# Substitutions in a nanobody against a stress-response A/B barrel protein

The target was a stress-response A/B barrel domain-containing protein from Filobasidium floriforme, and the binder was a 117-residue nanobody.

Target sequence: MLPRILTTAAITTTLLRQTIKKMAPVTHIVGFRFKPTVSEEDKQRLIREMVGLGKNCVKEDGKPYILSLTGGPQSSPEKAFATPHDLVFHVLFASAADRDYYLEKDQAHKKFGGETAAKLLDGENGGVVVLDFEHVLEG

Starting nanobody: QVQLVESGGGLVQAGDSLRLSCAASGRTSSLNWVGWFRQAPGKERERVASIYIIWDVKDYADSVKGRFTISRDNAKRTLYLQMNTLKPEDTAVYYCAAVDNDVEKYWGQGTQVTVSS

A model of the two together, with the target as the first chain:
Amino acid sequence: MLPRILTTAAITTTLLRQTIKKMAPVTHIVGFRFKPTVSEEDKQRLIREMVGLGKNCVKEDGKPYILSLTGGPQSSPEKAFATPHDLVFHVLFASAADRDYYLEKDQAHKKFGGETAAKLLDGENGGVVVLDFEHVLEG
Amino acid sequence: QVQLVESGGGLVQAGDSLRLSCAASGRTSSLNWVGWFRQAPGKERERVASIYIIWDVKDYADSVKGRFTISRDNAKRTLYLQMNTLKPEDTAVYYCAAVDNDVEKYWGQGTQVTVSS
């Protein structure tokens, strides 16, 4: 049998190509606006459930993939520029692919949407606003 | 940037069914909420049914639950309202509405539904 040494170079080239495919991190910022009739208890439940997605969102292997999920009440003193949203959340993903999985596939996110958010948020008056960006290397 | 055009209204008898359509054009990929509203003579406009696009979740006014069904056909960019077991109190102008990611609301011109007893 001829040598297997040539396959070592091919394996190294494959590993370099996989490294080149690394995706930039993505920040997903979402604002929520409650319906006028929503109780304080229901607002706090939504906050707990939304923050809880940071650990409850998992892929098929059962592993969490959200790097960070934080948020809270809108508190900007710049009233002329602040949106009418009551809550703001910052969600950090390792890649656009992870953000897309969260939006399209994640069952905990879908359950949160259907069982909690859709009942409490004021969709006809801008109940959800989204700002996404891929991280730049330097500022 | 989004245009909405309703169709399918008309005069029907109590107990009949009717299906409304709302054709959307323009920047429809930016929409995150769509719905149907109605306004009867002398009354305020009320939400009838809606879809939260990001979760694909439907919501209905109590007065129409079990009788009306909202749905979408993404390929046709069309929103539907199937109205079954119509009652005279369902008589109204029905409006299609959508909200985009800049919190801008778009309205159609409306379609009349009249339910006679």

The site comprised a target helix bearing G113, G114, A117 and A118, a loop spanning L121 to G126, and nearby V128 and K35. From the nanobody's CDR2 loop, Y52, I54, W55 and V57 covered the largely nonpolar portion, while D59 formed a salt bridge with target K35. Binder W33, F37, V99 and K105 surrounded target E124.

All structures and binding outcomes described here were computed, not measured. Each trial was built on and compared with the incumbent, the best design up to that point. Residues are numbered sequentially along each chain, not by an antibody convention.

## 1. N32K and V99A

N32K in CDR1 and V99A in CDR3 sharply decreased predicted affinity and were discarded. V99 had rested against target E124, whereas N32 only grazed target V128. Alanine may have left E124 poorly supported, but the variant could not be placed reliably, and the lysine may also have contributed.

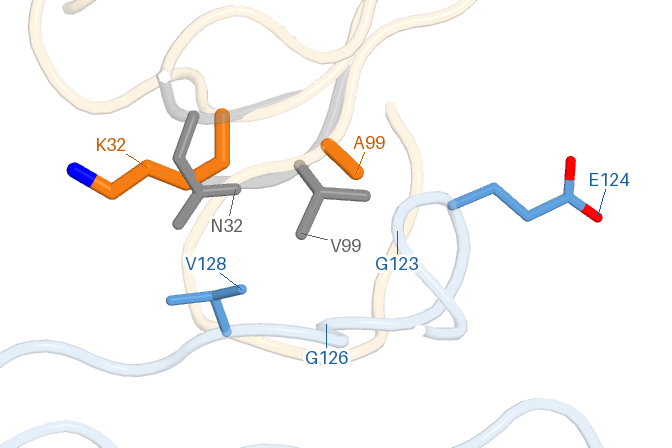
V99A and N32K near target G123, E124, G126 and V128, with old side chains gray, new ones orange and target residues blue. In every panel, a dashed line is a polar contact in that particular model; the text follows the consensus of the predictions, so the two can differ.

## 2. N32D and Y52F

Predicted binding was essentially unchanged by N32D and Y52F, so the incumbent remained. Position 32 stayed marginal. Phenylalanine lost tyrosine's hydrogen bond to the target G123 backbone but kept its packing against A118, L121 and G123 and added V128. Nonpolar contact therefore appeared more important here than the hydroxyl group.

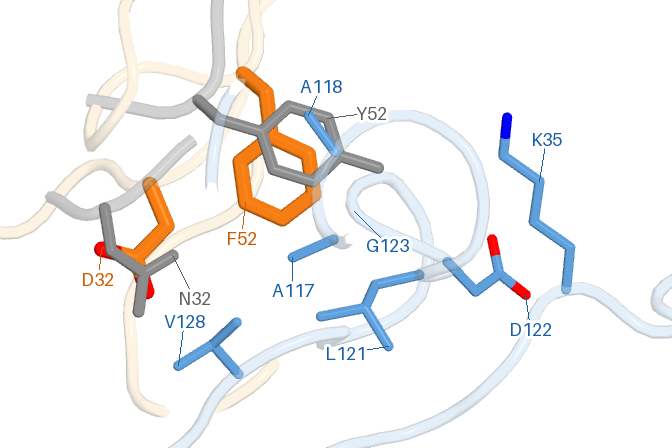
Y52F and N32D with target residues including A118, L121, G123 and V128.

## 3. V57A and V103L

The variant carrying V57A and V103L was predicted to bind more tightly and became the incumbent. V57 had packed against target G114 and A118, which alanine only brushed. In CDR3, leucine retained contact with target G126 but lost N125. These lighter contacts did not explain the gain, and neither substitution was tested alone.

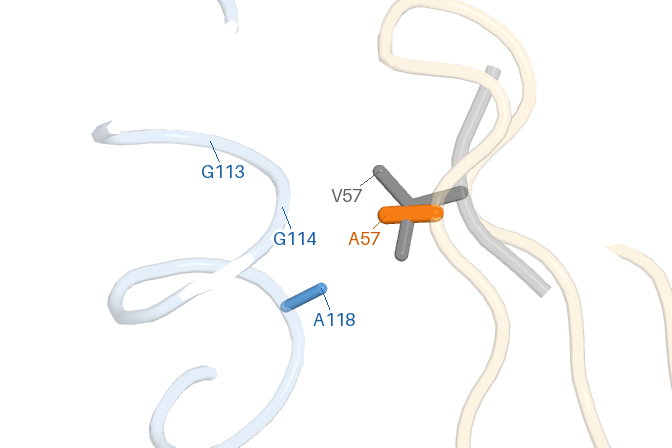
V57A beside target G113, G114 and A118.

## 4. Y52G and W55I

Together, Y52G and W55I were predicted to be strongly deleterious and were rejected. Y52 had covered target A118, L121, G123 and V128, while W55 lay against G113, A117 and L121 and hydrogen-bonded to H109. No dependable binding geometry emerged. Removing both aromatic side chains probably stripped away too much of the nonpolar interface.

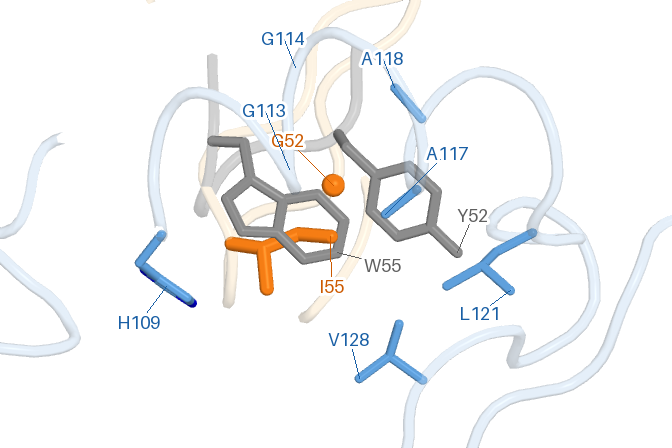
W55I and Y52G with target residues including H109, A117, L121 and V128.

## 5. Y52V and A57L

With Y52V and A57L, predicted affinity decreased steeply, leaving the incumbent in place. Valine may have been too short to fill the space that Y52 occupied by target L121 and V128, or leucine may have crowded the helix that A57 had skimmed. The modelled complex was too uncertain to distinguish these possibilities.

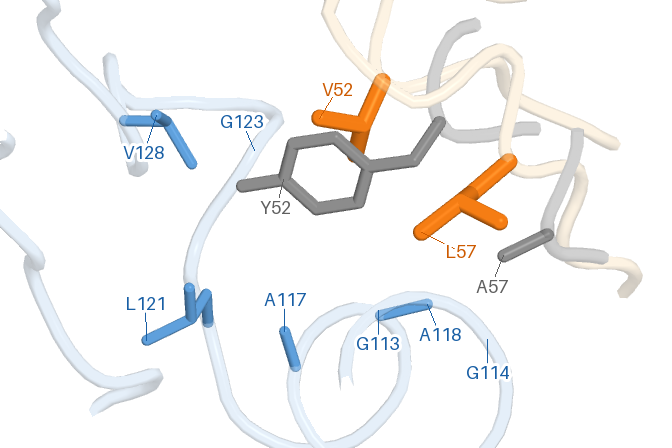
Y52V and A57L with target residues including G114, A118, L121 and V128.

## 6. Y52I and K58G

Y52I and K58G greatly improved predicted binding, and both were carried forward. Isoleucine preserved packing against target A118, L121, G123 and V128 without the hydrogen bond to G123. K58 had lacked a steady partner, whereas G58 formed a backbone hydrogen bond to target K119. Binder D59 also gained contact with K119, although binder L103 lost its packing on target G126.

Glycine may have let the backbone adjust, or removed a positive charge that deterred the target lysine. Its contribution could not be separated from that of isoleucine.

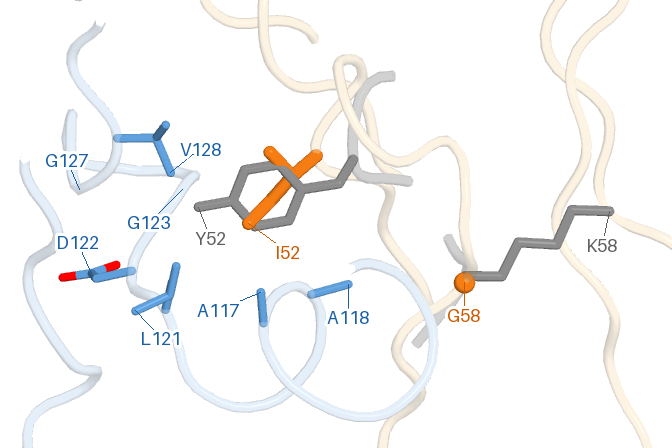
Y52I and K58G with target residues including A118, L121, G123 and V128.

## 7. W33K and D59N

The W33K and D59N variant was predicted to bind much more weakly and was dropped. W33 had packed against target G123 and E124, while D59 paired with K35 and touched K119. Losing the indole surface, the negative charge or both could account for the result, although no reliable complex was obtained.

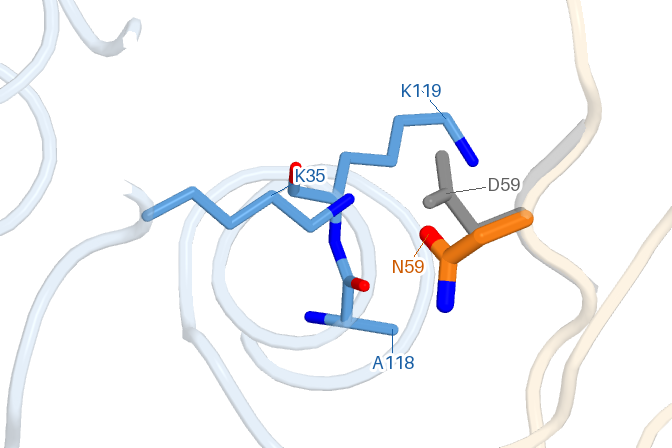
D59N, with the variant laid onto the earlier design's pose, near target K35, A118 and K119.

## 8. A57V and E104R

A57V with E104R was predicted to be neutral and was not adopted. Valine contacted target G114 as alanine had, and position 104 made no steady contact with either charge. Binder I52 lost its packing against target V128, with no evident net cost.

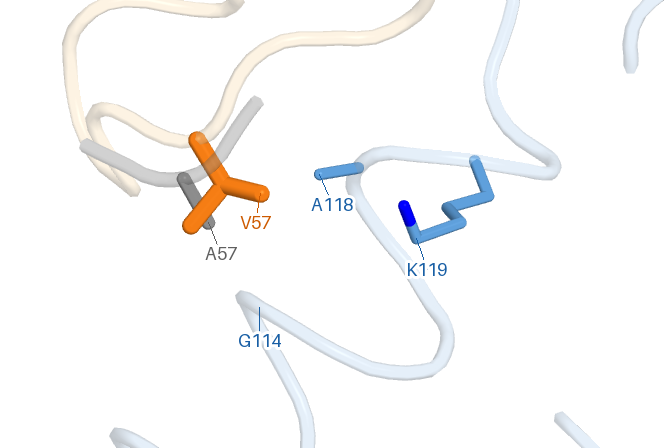
A57V beside target G114, A118 and K119.

## 9. N32S and W55L

Predicted affinity changed little with N32S and W55L, and the incumbent was retained. Serine gave up only a glancing contact with target G123. Leucine packed against target A117 and A118, in place of tryptophan's broader reach across F32, G113, A117, L121 and V128, and the hydrogen bond from binder G58 disappeared. New contacts may have compensated: binder I54 took over target V128 from I52, and binder L103 met target N125.

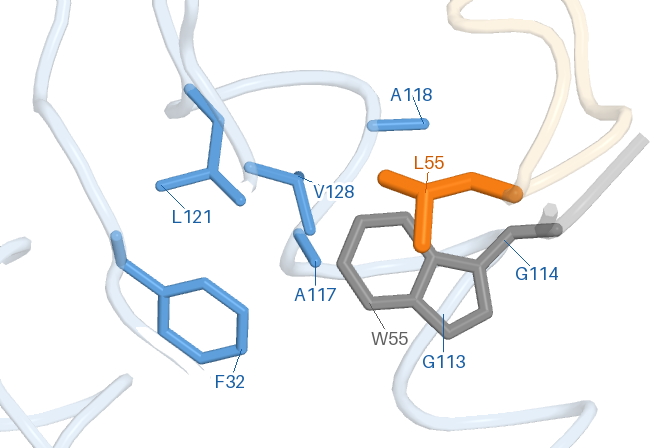
W55L with target residues including F32, A117, A118 and L121.

## 10. A57I and D59N

Combining A57I with D59N greatly reduced predicted binding, so neither was kept. Isoleucine still contacted target G114, but neutral N59 lost the salt bridge to K35 and only grazed A118 and K119. Binder G58 also lost its hydrogen bond, and a new salt bridge between binder R47 and target E124 did not make up the deficit. With trial 7, this implicated the charge of D59, although D59N was never isolated.

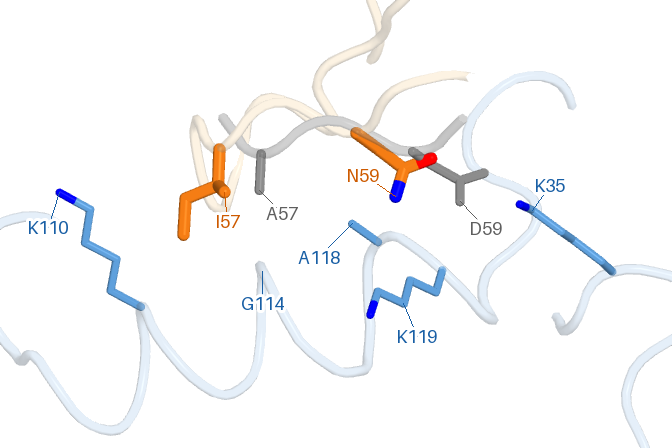
D59N and A57I with target residues including K35, G114 and K119.

## 11. W55V and K105I

W55V and K105I caused a large decrease in predicted affinity and were discarded. The pair removed both the indole spanning the target's nonpolar patch and the lysine that formed a salt bridge with target E124. Either loss could have been responsible, and the variant's placement was too uncertain to assign new contacts.

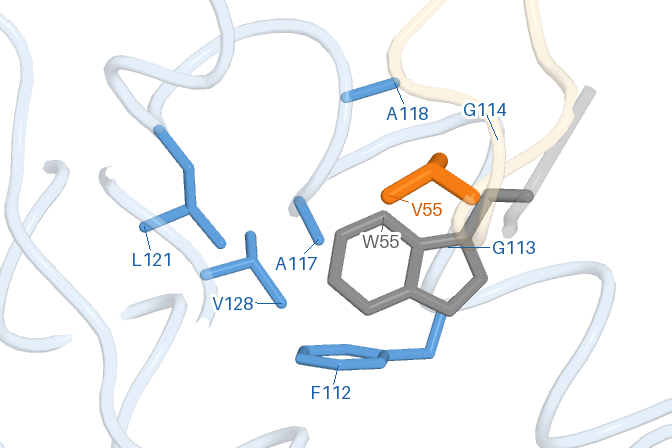
W55V, with the variant laid onto the earlier design's pose, near target G113, A117, L121 and V128.

## 12. I54R and L103V

Predicted affinity increased with I54R and L103V, giving a new incumbent. I54 had made no steady contact, whereas arginine packed against target L103 and hydrogen-bonded to its backbone, as a long side chain with a donor tip can. On the binder, restoring V103 firmed up faint contacts with target N125 and G126. Either substitution, or both, may have helped.

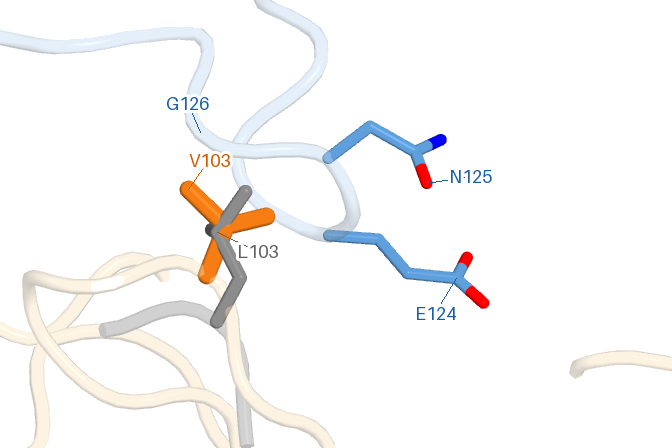
Binder L103V beside target E124, N125 and G126.

## 13. R54L and W55V

R54L and W55V were predicted to be highly deleterious and were not retained. Leucine lost the contacts with target L103 and merely brushed V128 and V130. Valine reached only target G113 and A118, forfeiting most of tryptophan's packing and its hydrogen bond to H109. Binder G58 and D59 also disengaged from target K119, suggesting that the disruption spread along CDR2.

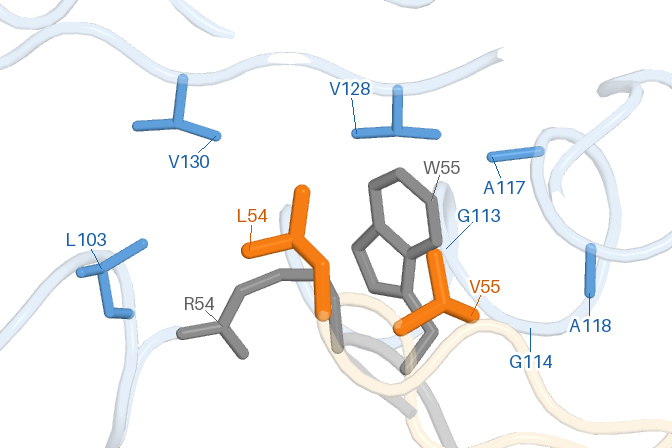
W55V and R54L with target residues including L103, G113, A118 and V128.

## 14. R54S and A57V

With R54S and A57V, the nanobody was predicted to bind more weakly, and the incumbent stood. Serine did not reach target L103, and binder W55 lost its hydrogen bond to target H109. Because A57V preserved contact with target G114 and had been tolerated in trial 8, loss of arginine was the likelier cause.

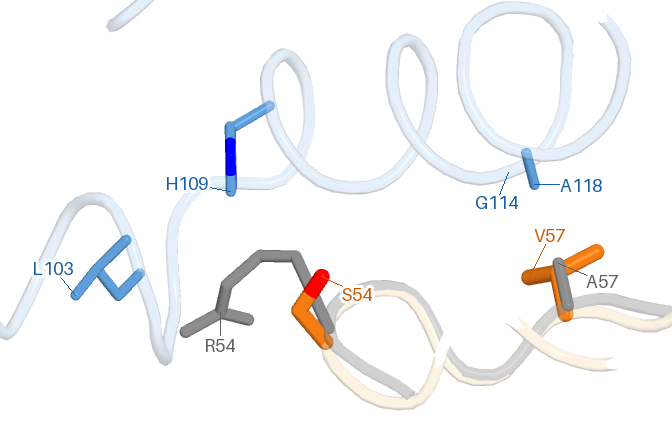
A57V and R54S with target L103, H109, G114 and A118.

## 15. I53V and E104R

I53V and E104R left predicted binding about the same and were not adopted. Neither position engaged the target steadily before or after substitution, consistent with the neutral result.

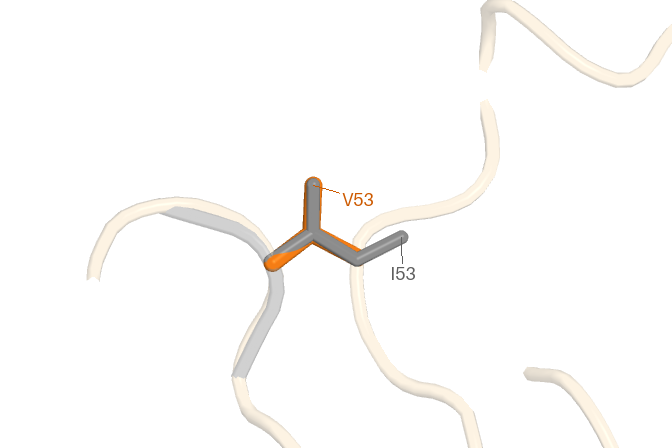
I53V, with no target residue close enough to be drawn.

## The best design and the target's preferences

The best design came from trial 12 and differed from the start by Y52I, I54R, V57A and K58G. It was predicted to bind far more tightly than the starting nanobody, with a confidently modelled interface.

Final nanobody: QVQLVESGGGLVQAGDSLRLSCAASGRTSSLNWVGWFRQAPGKERERVASIIIRWDAGDYADSVKGRFTISRDNAKRTLYLQMNTLKPEDTAVYYCAAVDNDVEKYWGQGTQVTVSS

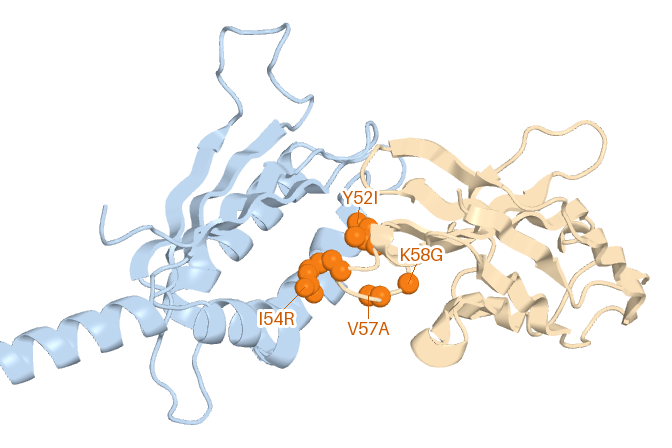
The final complex, with the target pale blue, the binder pale orange and side chains that differ from the start as orange spheres.

The predictions favored a nonpolar CDR2 core, although paired substitutions made each positional preference an inference. At binder position 52, isoleucine or an aromatic ring covered target A118, L121 and G123. At 55, tryptophan gave the broadest contact and leucine was tolerated. Alanine or valine at 57 suited the target helix at G114.

Around that core, the predictions favored specific polar partners: binder R54 for the target L103 backbone, G58 for target K119, D59 for target K35 and K105 for target E124. Binder W33, F37, V99 and V103 supplied packing along the target's G123 to G126 loop, while positions 53 and 104 tolerated the changes tried.

The predictions argued against glycine or valine at 52, β-branched residues at 55, side chains larger than valine at 57, and shortening R54. They also disfavored variants that gave up the packing of W33 or V99, or the charge of D59 or K105.